Engineer: The surface our nanobody covers is one face of a helix and the nearby loops on Cas2, a CRISPR-associated endoribonuclease from Erysipelotrichaceae.

The target is: MRLMVAFDLPMVSKRDKRVYTKFRKFLMDDGFIMMQFSVYTRFCRNQADADKHIQRVKSNSPDTGNVRILSITEKQFEDMLLIVGTAIPTGREVDKKFTLVIE

The starting binder is: QVQLQESGGGLVQAGGSLRLSCAASGRIFIPYAMGWYRQAPGKERELVATISILGGTSYADSVRGRFTIARDNAKNTVYLQMNSLNPEDTAVYYCNAFAQLLGDDDLYDYWGQGTQVTVSS

Structure prediction before any mutation:
């Protein structure tokens, strides 16, 4: 099963940018991977693993903007259609020529 | 490693218009937000306008309705269309990018050198 976190946080002030960076770093440290801008996913072994990570997201979410989380099956995730654009490669070392089309 | 290069500044009469451009370059660049800030002599730098990678915009109250921010994602370029200029808009205008580079998980602010806008009465 997969958790999907979608968020919309302000990025205007220095404080806003620090809050944005801290929450993004929390998600990545908790095993989430960026699927697209402000949409992150995590594989979970079972419902108990998913519930644990849902609670961690709740505890680390900022008080501003919005944060949403959705649990889906692995089949639903595998069946996701990429209608337009190019998938973002996983991991830190991405192909620099092809991954910067996120506009 | 990100370079921001502003252009389009200059001298203009009150009521006139200018279009500022800022091109971002660098190795790998995901610009989470780009924007314009300005600083008049003796004043602190202030927000003018921002635009997120998804196109969401924010404006300072003093420029709302007169200025329009837009981005060209293909060129990694942000524009500021400034209409109905008045002498109080006179300042150095700085481009800003809040961005991630390839191989770095952290996000940073990058700043341009600034372009002078002078509005004469």
């Amino acid at each position: 099963m997969r958790l999907m976190v979608a968020f919309d946080l302000p990025m205007v002030s220095k404080r806003d940018k620090r809050v944005y960076t801290k929450f993004r770093k929390f998600l990545m440290d908790d095993g989430f991977i960026m699927m697209q801008f402000s949409v992150y996913t995590r594989f979970c072994r079972n419902q108990a693993d998913a519930d644990k990570h849902i609670q961690r997201v709740k505890s680390n979410s900022p008080d501003t903007g919005n944060v949403r989380i959705l649990s889906i099956t692995e089949k639903q995730f595998e069946d996701m259609l990429l209608i337009v654009g190019t998938a973002i490669p996983t991991g830190r070392e991405v192909d620099k020529k092809f991954t910067l089309v996120i506009e | 490693q990100v370079q921001l290069q502003e252009s389009g500044g200059g001298l203009v009469q009150a009521g006139g218009s200018l279009r500022l451009s800022c091109a971002a370059s660098g190795r790998i660049f995901i610009p989470y937000a780009m924007g314009w800030y300005r600083q008049a002599p003796g004043k602190e730098r202030e927000l003018v306008a921002t635009i997120s990678i998804l196109g969401g915009t924010s404006y300072a109250d003093s420029v709302r309705g007169r200025f329009t921010i837009a981005r060209d994602n293909a060129k990694n370029t942000v524009y500021l269309q400034m209409n109905s200029l008045n002498p109080e808009d006179t300042a150095v205008y700085y481009c800003n990018a809040f961005a991630q580079l390839l191989g770095d998980d952290d996000l940073y602010d990058y700043w341009g050198q600034g372009t002078q806008v002078t509005v004469s009465s």

What sits at that interface?

Analyst: The target's helix presents K17, Y20, R24 and M28, and its loops add hydrophobic M11, V12 and F37. Numbering runs sequentially along each chain, without an antibody scheme. Every structure and outcome here comes from computation, not experiment. Each mutant is compared with the template, the best design so far, and edits are always in the binder.

Engineer: Do R27I and D109S give the target a stronger partner than the template?

Analyst: No, a weaker one is predicted. R27 in CDR1 only grazes target L100, but D109 in CDR3 forms a salt bridge with target K17. Losing that charge is a plausible cause, though the edits come together and the mutant cannot be placed reliably.

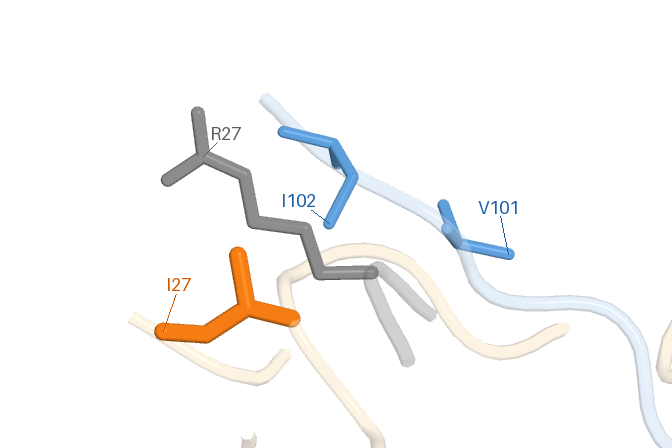
R27I near target V101 and I102, with the old side chain gray, the new one orange and target residues blue. Each close-up shows one of several predicted models, with close polar atoms joined by dashes; the text goes by what most predictions agree on, which may be fewer bonds.

Engineer: How do Y32H and G56N change affinity?

Analyst: They probably raise it, and both enter the template. In CDR1, Y32 lies against target M11, Y20, R24 and F37, hydrogen bonding to R24. The smaller histidine stays against Y20 and R24 and bonds to Y20 instead. In CDR2, N56 adds a hydrogen bond to target D8 where glycine has no lasting contact. Binder I30 also gains target F37, while binder L54 moves from F37 to D8. Either edit could supply the gain.

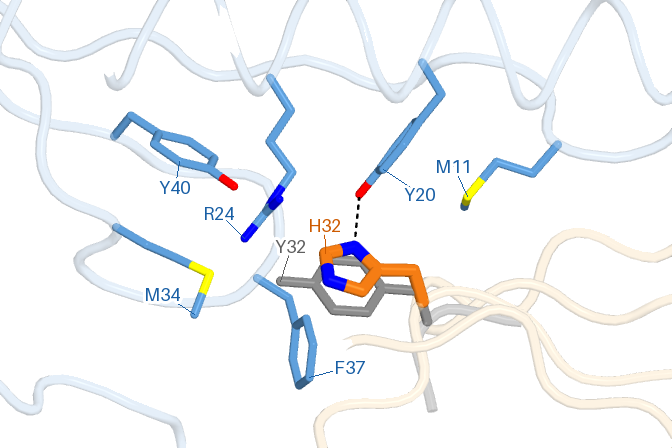
Y32H among target M11, Y20, R24, M34, F37 and Y40.

Engineer: Is F98V a good or bad idea for binding?

Analyst: A bad one; predicted binding drops sharply. F98 in CDR3 rests against target M11 and K17, and with valine no dependable placement emerges. Valine is hydrophobic too, but presumably too short to replace a ring spanning the methionine and the lysine's carbon chain.

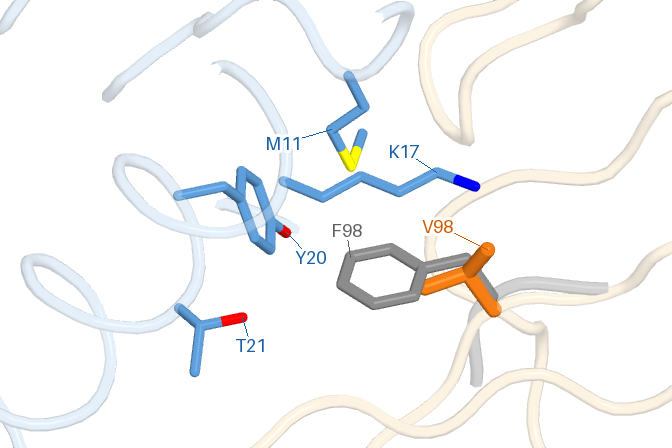
F98V laid onto the template's pose, with target M11, K17, Y20 and T21.

Engineer: Do I53W and F98Q reduce affinity?

Analyst: Yes, greatly, by prediction, and the binding mode becomes uncertain. I53 in CDR2 touches target F37, where tryptophan adds considerable bulk. Glutamine puts a polar amide in place of the ring against target M11 and K17. Losing F98 may be enough, so this says little about tryptophan itself.

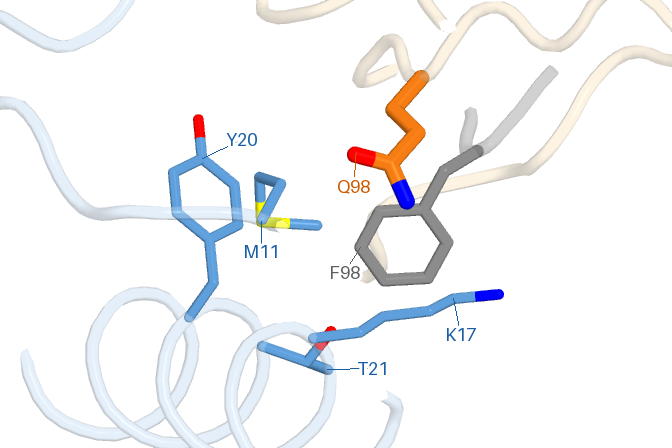
F98Q beside target M11, K17, Y20 and T21.

Engineer: What happens to binding with H32M?

Analyst: It likely falls a long way, with no trustworthy arrangement of the complex. H32 nestles against target Y20 and R24 and hydrogen bonds to Y20. Histidine and the original tyrosine both offer a flat ring with a polar group, which I infer suits this spot better than flexible methionine.

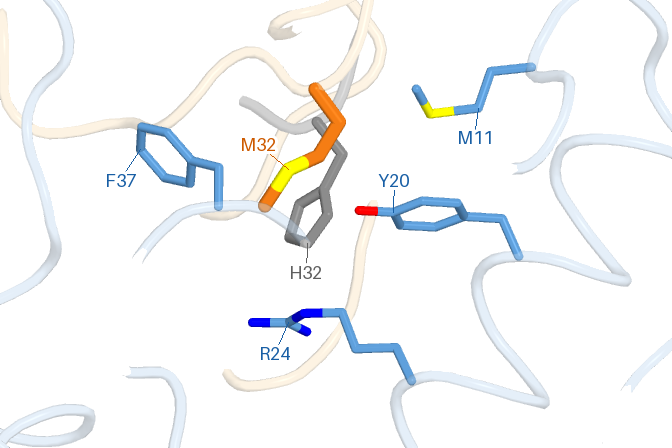
H32M with target M11, Y20, R24 and F37.

Engineer: Do I53F, L54S and L102R make a stronger partner?

Analyst: Yes, a stronger one is predicted, and the template takes all three. Where I53 reaches only target F37, phenylalanine also reaches M11 and S38, and the binder shifts position. L54 lies against target D8 and S38, whereas serine makes no regular contact. In CDR3, L102 brushes target R92 and V94, and arginine finds no consistent partner. The broader ring is an appealing explanation, but no edit is isolated.

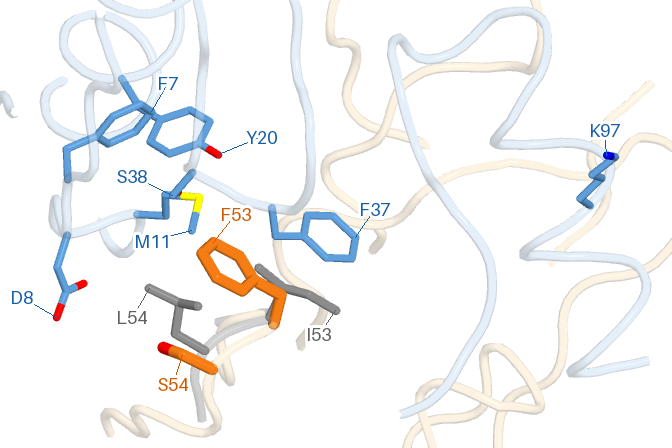
I53F and L54S with target F7, D8, M11, Y20, F37, S38 and K97.

Engineer: How do F53L and G103S change affinity?

Analyst: They probably lower it greatly. Leucine keeps target F37 but gives up M11 and S38, and the binder sits differently. G103 in CDR3 skims target G91, while serine has no lasting contact. Reduced coverage at 53 or lost glycine flexibility could be responsible.

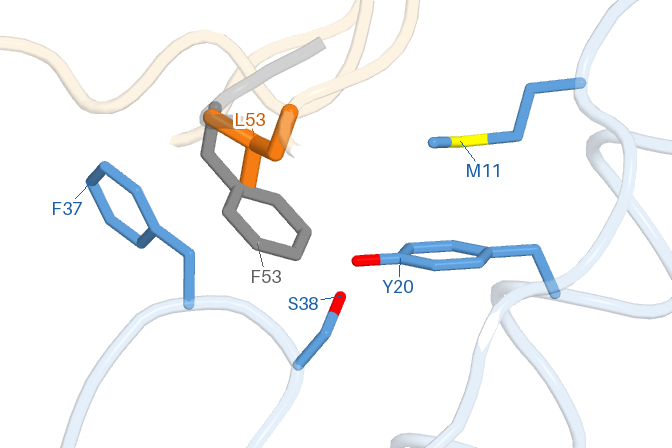
F53L near target M11, Y20, F37 and S38.

Engineer: T50F: good idea or bad?

Analyst: Bad; modelled binding drops. T50 in CDR2 hardly reaches target V12. Phenylalanine contacts both M11 and V12, but binder S58 loses its own contact with V12. The ring may crowd its neighbour away, so added hydrophobic contact need not be a net gain.

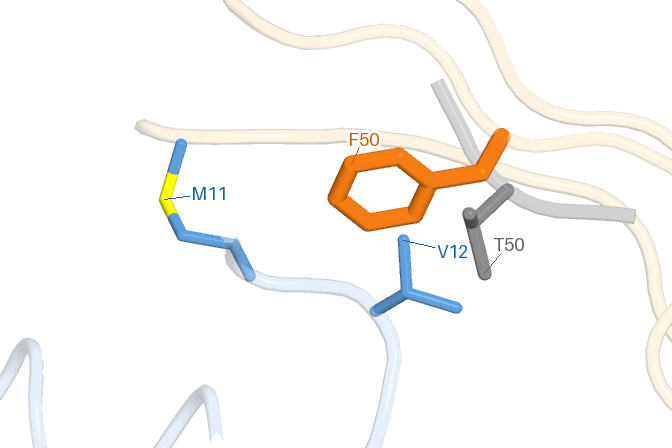
T50F next to target M11 and V12.

Engineer: Do I28L and A33V reduce affinity?

Analyst: Yes, they are expected to. Both are in CDR1. Neither residue at 28 holds a contact in these structures, and valine at 33 touches target M11 just as alanine does. However, the binder moves, breaking the hydrogen bonds from its N56 to target D8 and its N96 to target K17, and separating its F98 from M11. Valine may act as a wedge, though I28L could contribute.

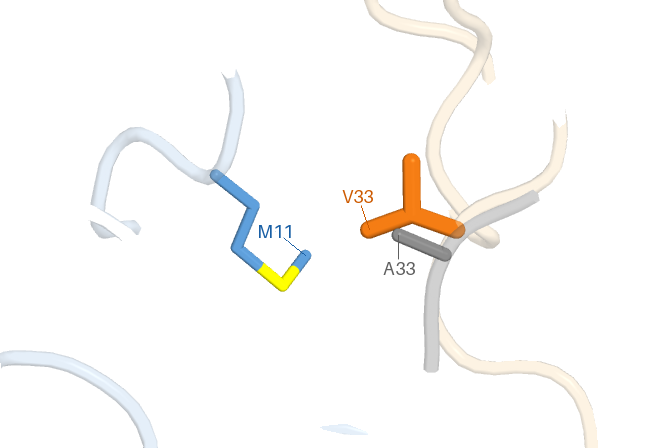
A33V beside target M11.

Engineer: What happens to binding with I30E and F98S?

Analyst: It likely goes far down, and the prediction settles on no clear complex. I30 in CDR1 leans on target F37, a poor neighbour for charged glutamate. Serine removes the ring that here covers target M11, K17 and Y20. Both edits sacrifice hydrophobic contact, and their shares are unknown.

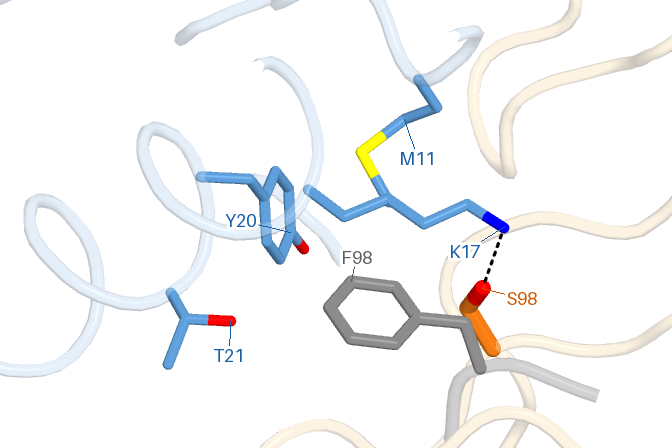
F98S with target M11, K17, Y20 and T21.

Engineer: Do G103K and D105G give the target a stronger partner?

Analyst: No, a much weaker one is predicted, with its placement unresolved. G103 only skims target G91, but D105, also in CDR3, touches target M28, forms a salt bridge with R92 and makes a backbone hydrogen bond with R24. Removing an acid and adding a lysine near those arginines may be unfavorable, and moving the glycine could reshape the loop.

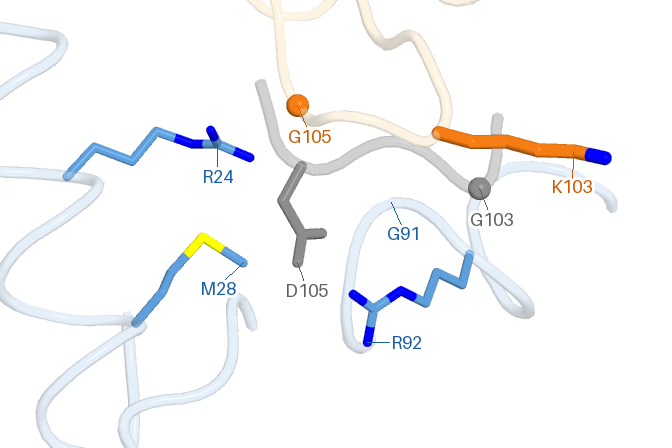
D105G and G103K laid onto the template's pose, with target R24, M28, G91 and R92.

Engineer: How do F53T and R102K change affinity?

Analyst: They probably lower it. Threonine retains target F37 but loses M11 and S38, and binder S58 lets go of target V12. Neither arginine nor lysine at 102 has a regular partner here, so suspicion falls on the missing ring, without proof.

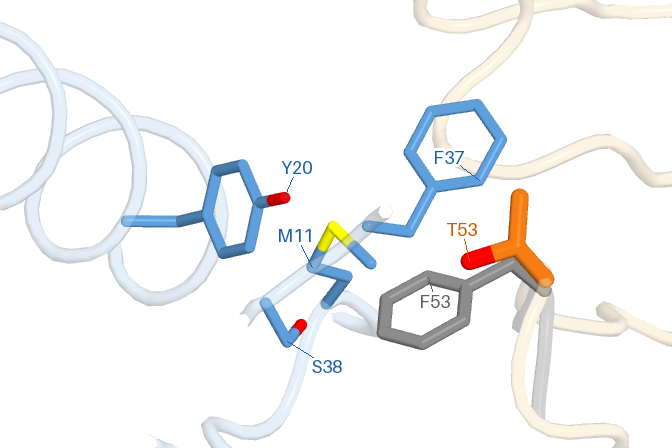
F53T near target M11, Y20, F37 and S38.

Engineer: Is P31I a good or bad idea?

Analyst: Good; predicted affinity rises, and the edit joins the template. P31 in CDR1 just brushes target F37, and isoleucine has no persistent contact, though binder L107 in CDR3 gains one with target R24. Replacing proline may let the loop settle differently, but the contacts at 31 don't explain the gain.

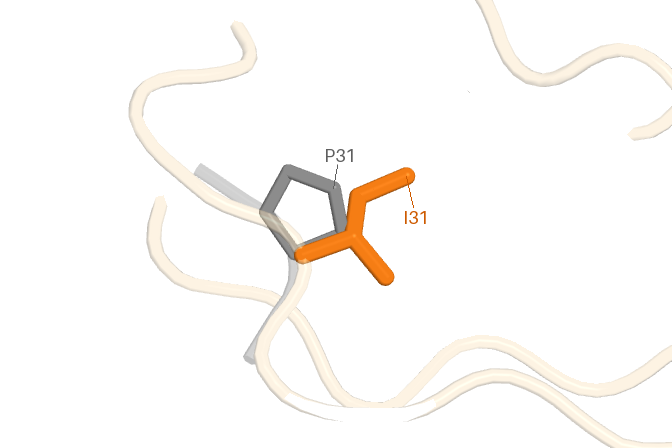
P31I, with no target residue close enough to be drawn.

Engineer: Do S54L and Q100Y reduce affinity?

Analyst: Yes, the computed loss is large, and the mutant has no convincing fit. In this template S54 touches target F37, while Q100 in CDR3 hydrogen bonds to target R24. Earlier templates accommodate leucine at 54, so I lean toward bulky tyrosine disrupting that bond, although the surroundings of 54 have changed too.

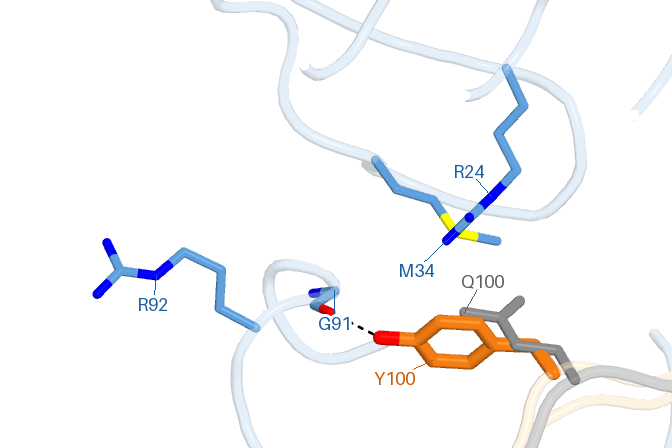
Q100Y among target R24, M34, G91 and R92.

Engineer: What happens to binding with F53N?

Analyst: It likely drops steeply. Asparagine still touches target F37, as phenylalanine does, but the binder is displaced and its S58 loses target V12. This edit stands alone, so the loss belongs to position 53. A small amide is presumably a poor substitute for a ring against an aromatic neighbour.

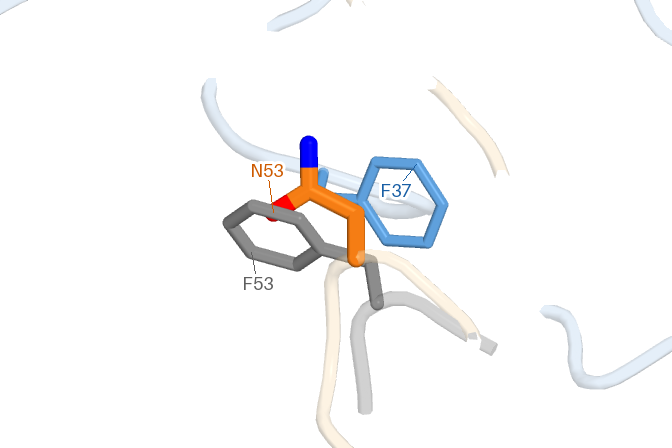
F53N beside target F37.

Engineer: Do A33I, T50V and F53T make a stronger partner?

Analyst: No, a far weaker one is predicted, and where it sits is unclear. Isoleucine enlarges the alanine against target M11, valine removes a hydroxyl at the edge of target V12, and threonine replaces the ring against target F37. Crowding at 33 and lost coverage at 53 would fit the earlier mutants, but the effects cannot be separated.

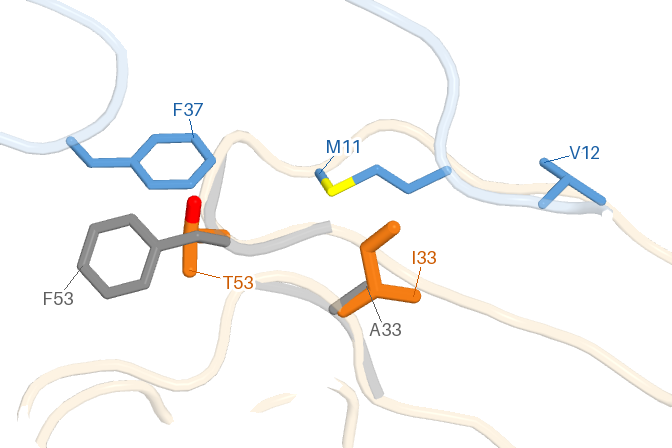
A33I and F53T laid onto the template's pose, with target M11, V12 and F37.

Engineer: Which design comes out best overall?

Analyst: The template carrying P31I, Y32H, I53F, L54S, G56N and L102R. It is predicted to bind far better than the start, with moderate confidence in its interface.

Its sequence is: QVQLQESGGGLVQAGGSLRLSCAASGRIFIIHAMGWYRQAPGKERELVATISFSGNTSYADSVRGRFTIARDNAKNTVYLQMNSLNPEDTAVYYCNAFAQLRGDDDLYDYWGQGTQVTVSS

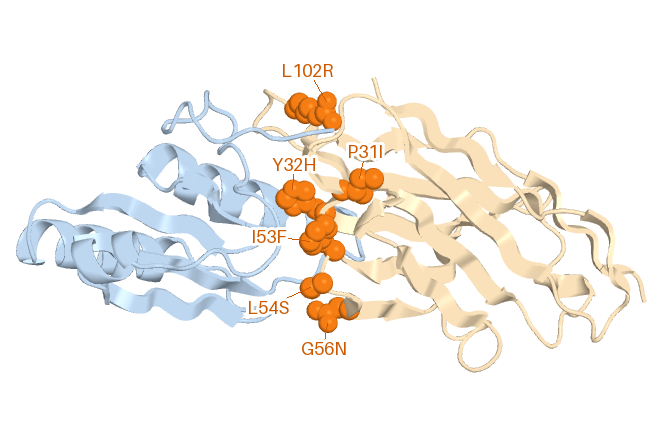
The whole final complex, with the target pale blue, the binder pale orange and side chains that differ from the start as orange spheres.

Engineer: So what does this target want from a binder?

Analyst: The predictions favor rings over its hydrophobic patch: binder F98 against target M11 and K17, F53 against target F37, and H32 hydrogen bonding to target Y20. Single edits support those positions most directly. Small residues seem to suit binder positions 33 and 50, near target M11 and V12.

Around that core, the favored design pairs polar groups. Binder N56 meets target D8, binder N96 and D109 meet target K17, and binder Q100 and D105 meet target R24, the latter through a backbone bond. Binder R102 also pairs with target E103 in the final model. None of these is tested alone. Away from direct contact, isoleucine is favored over proline at binder position 31.

The predictions argue against giving up the rings at 32, 53 or 98, adding bulk at 50 and, less certainly, enlarging 33 or removing the CDR3 acids that face the target's basic residues.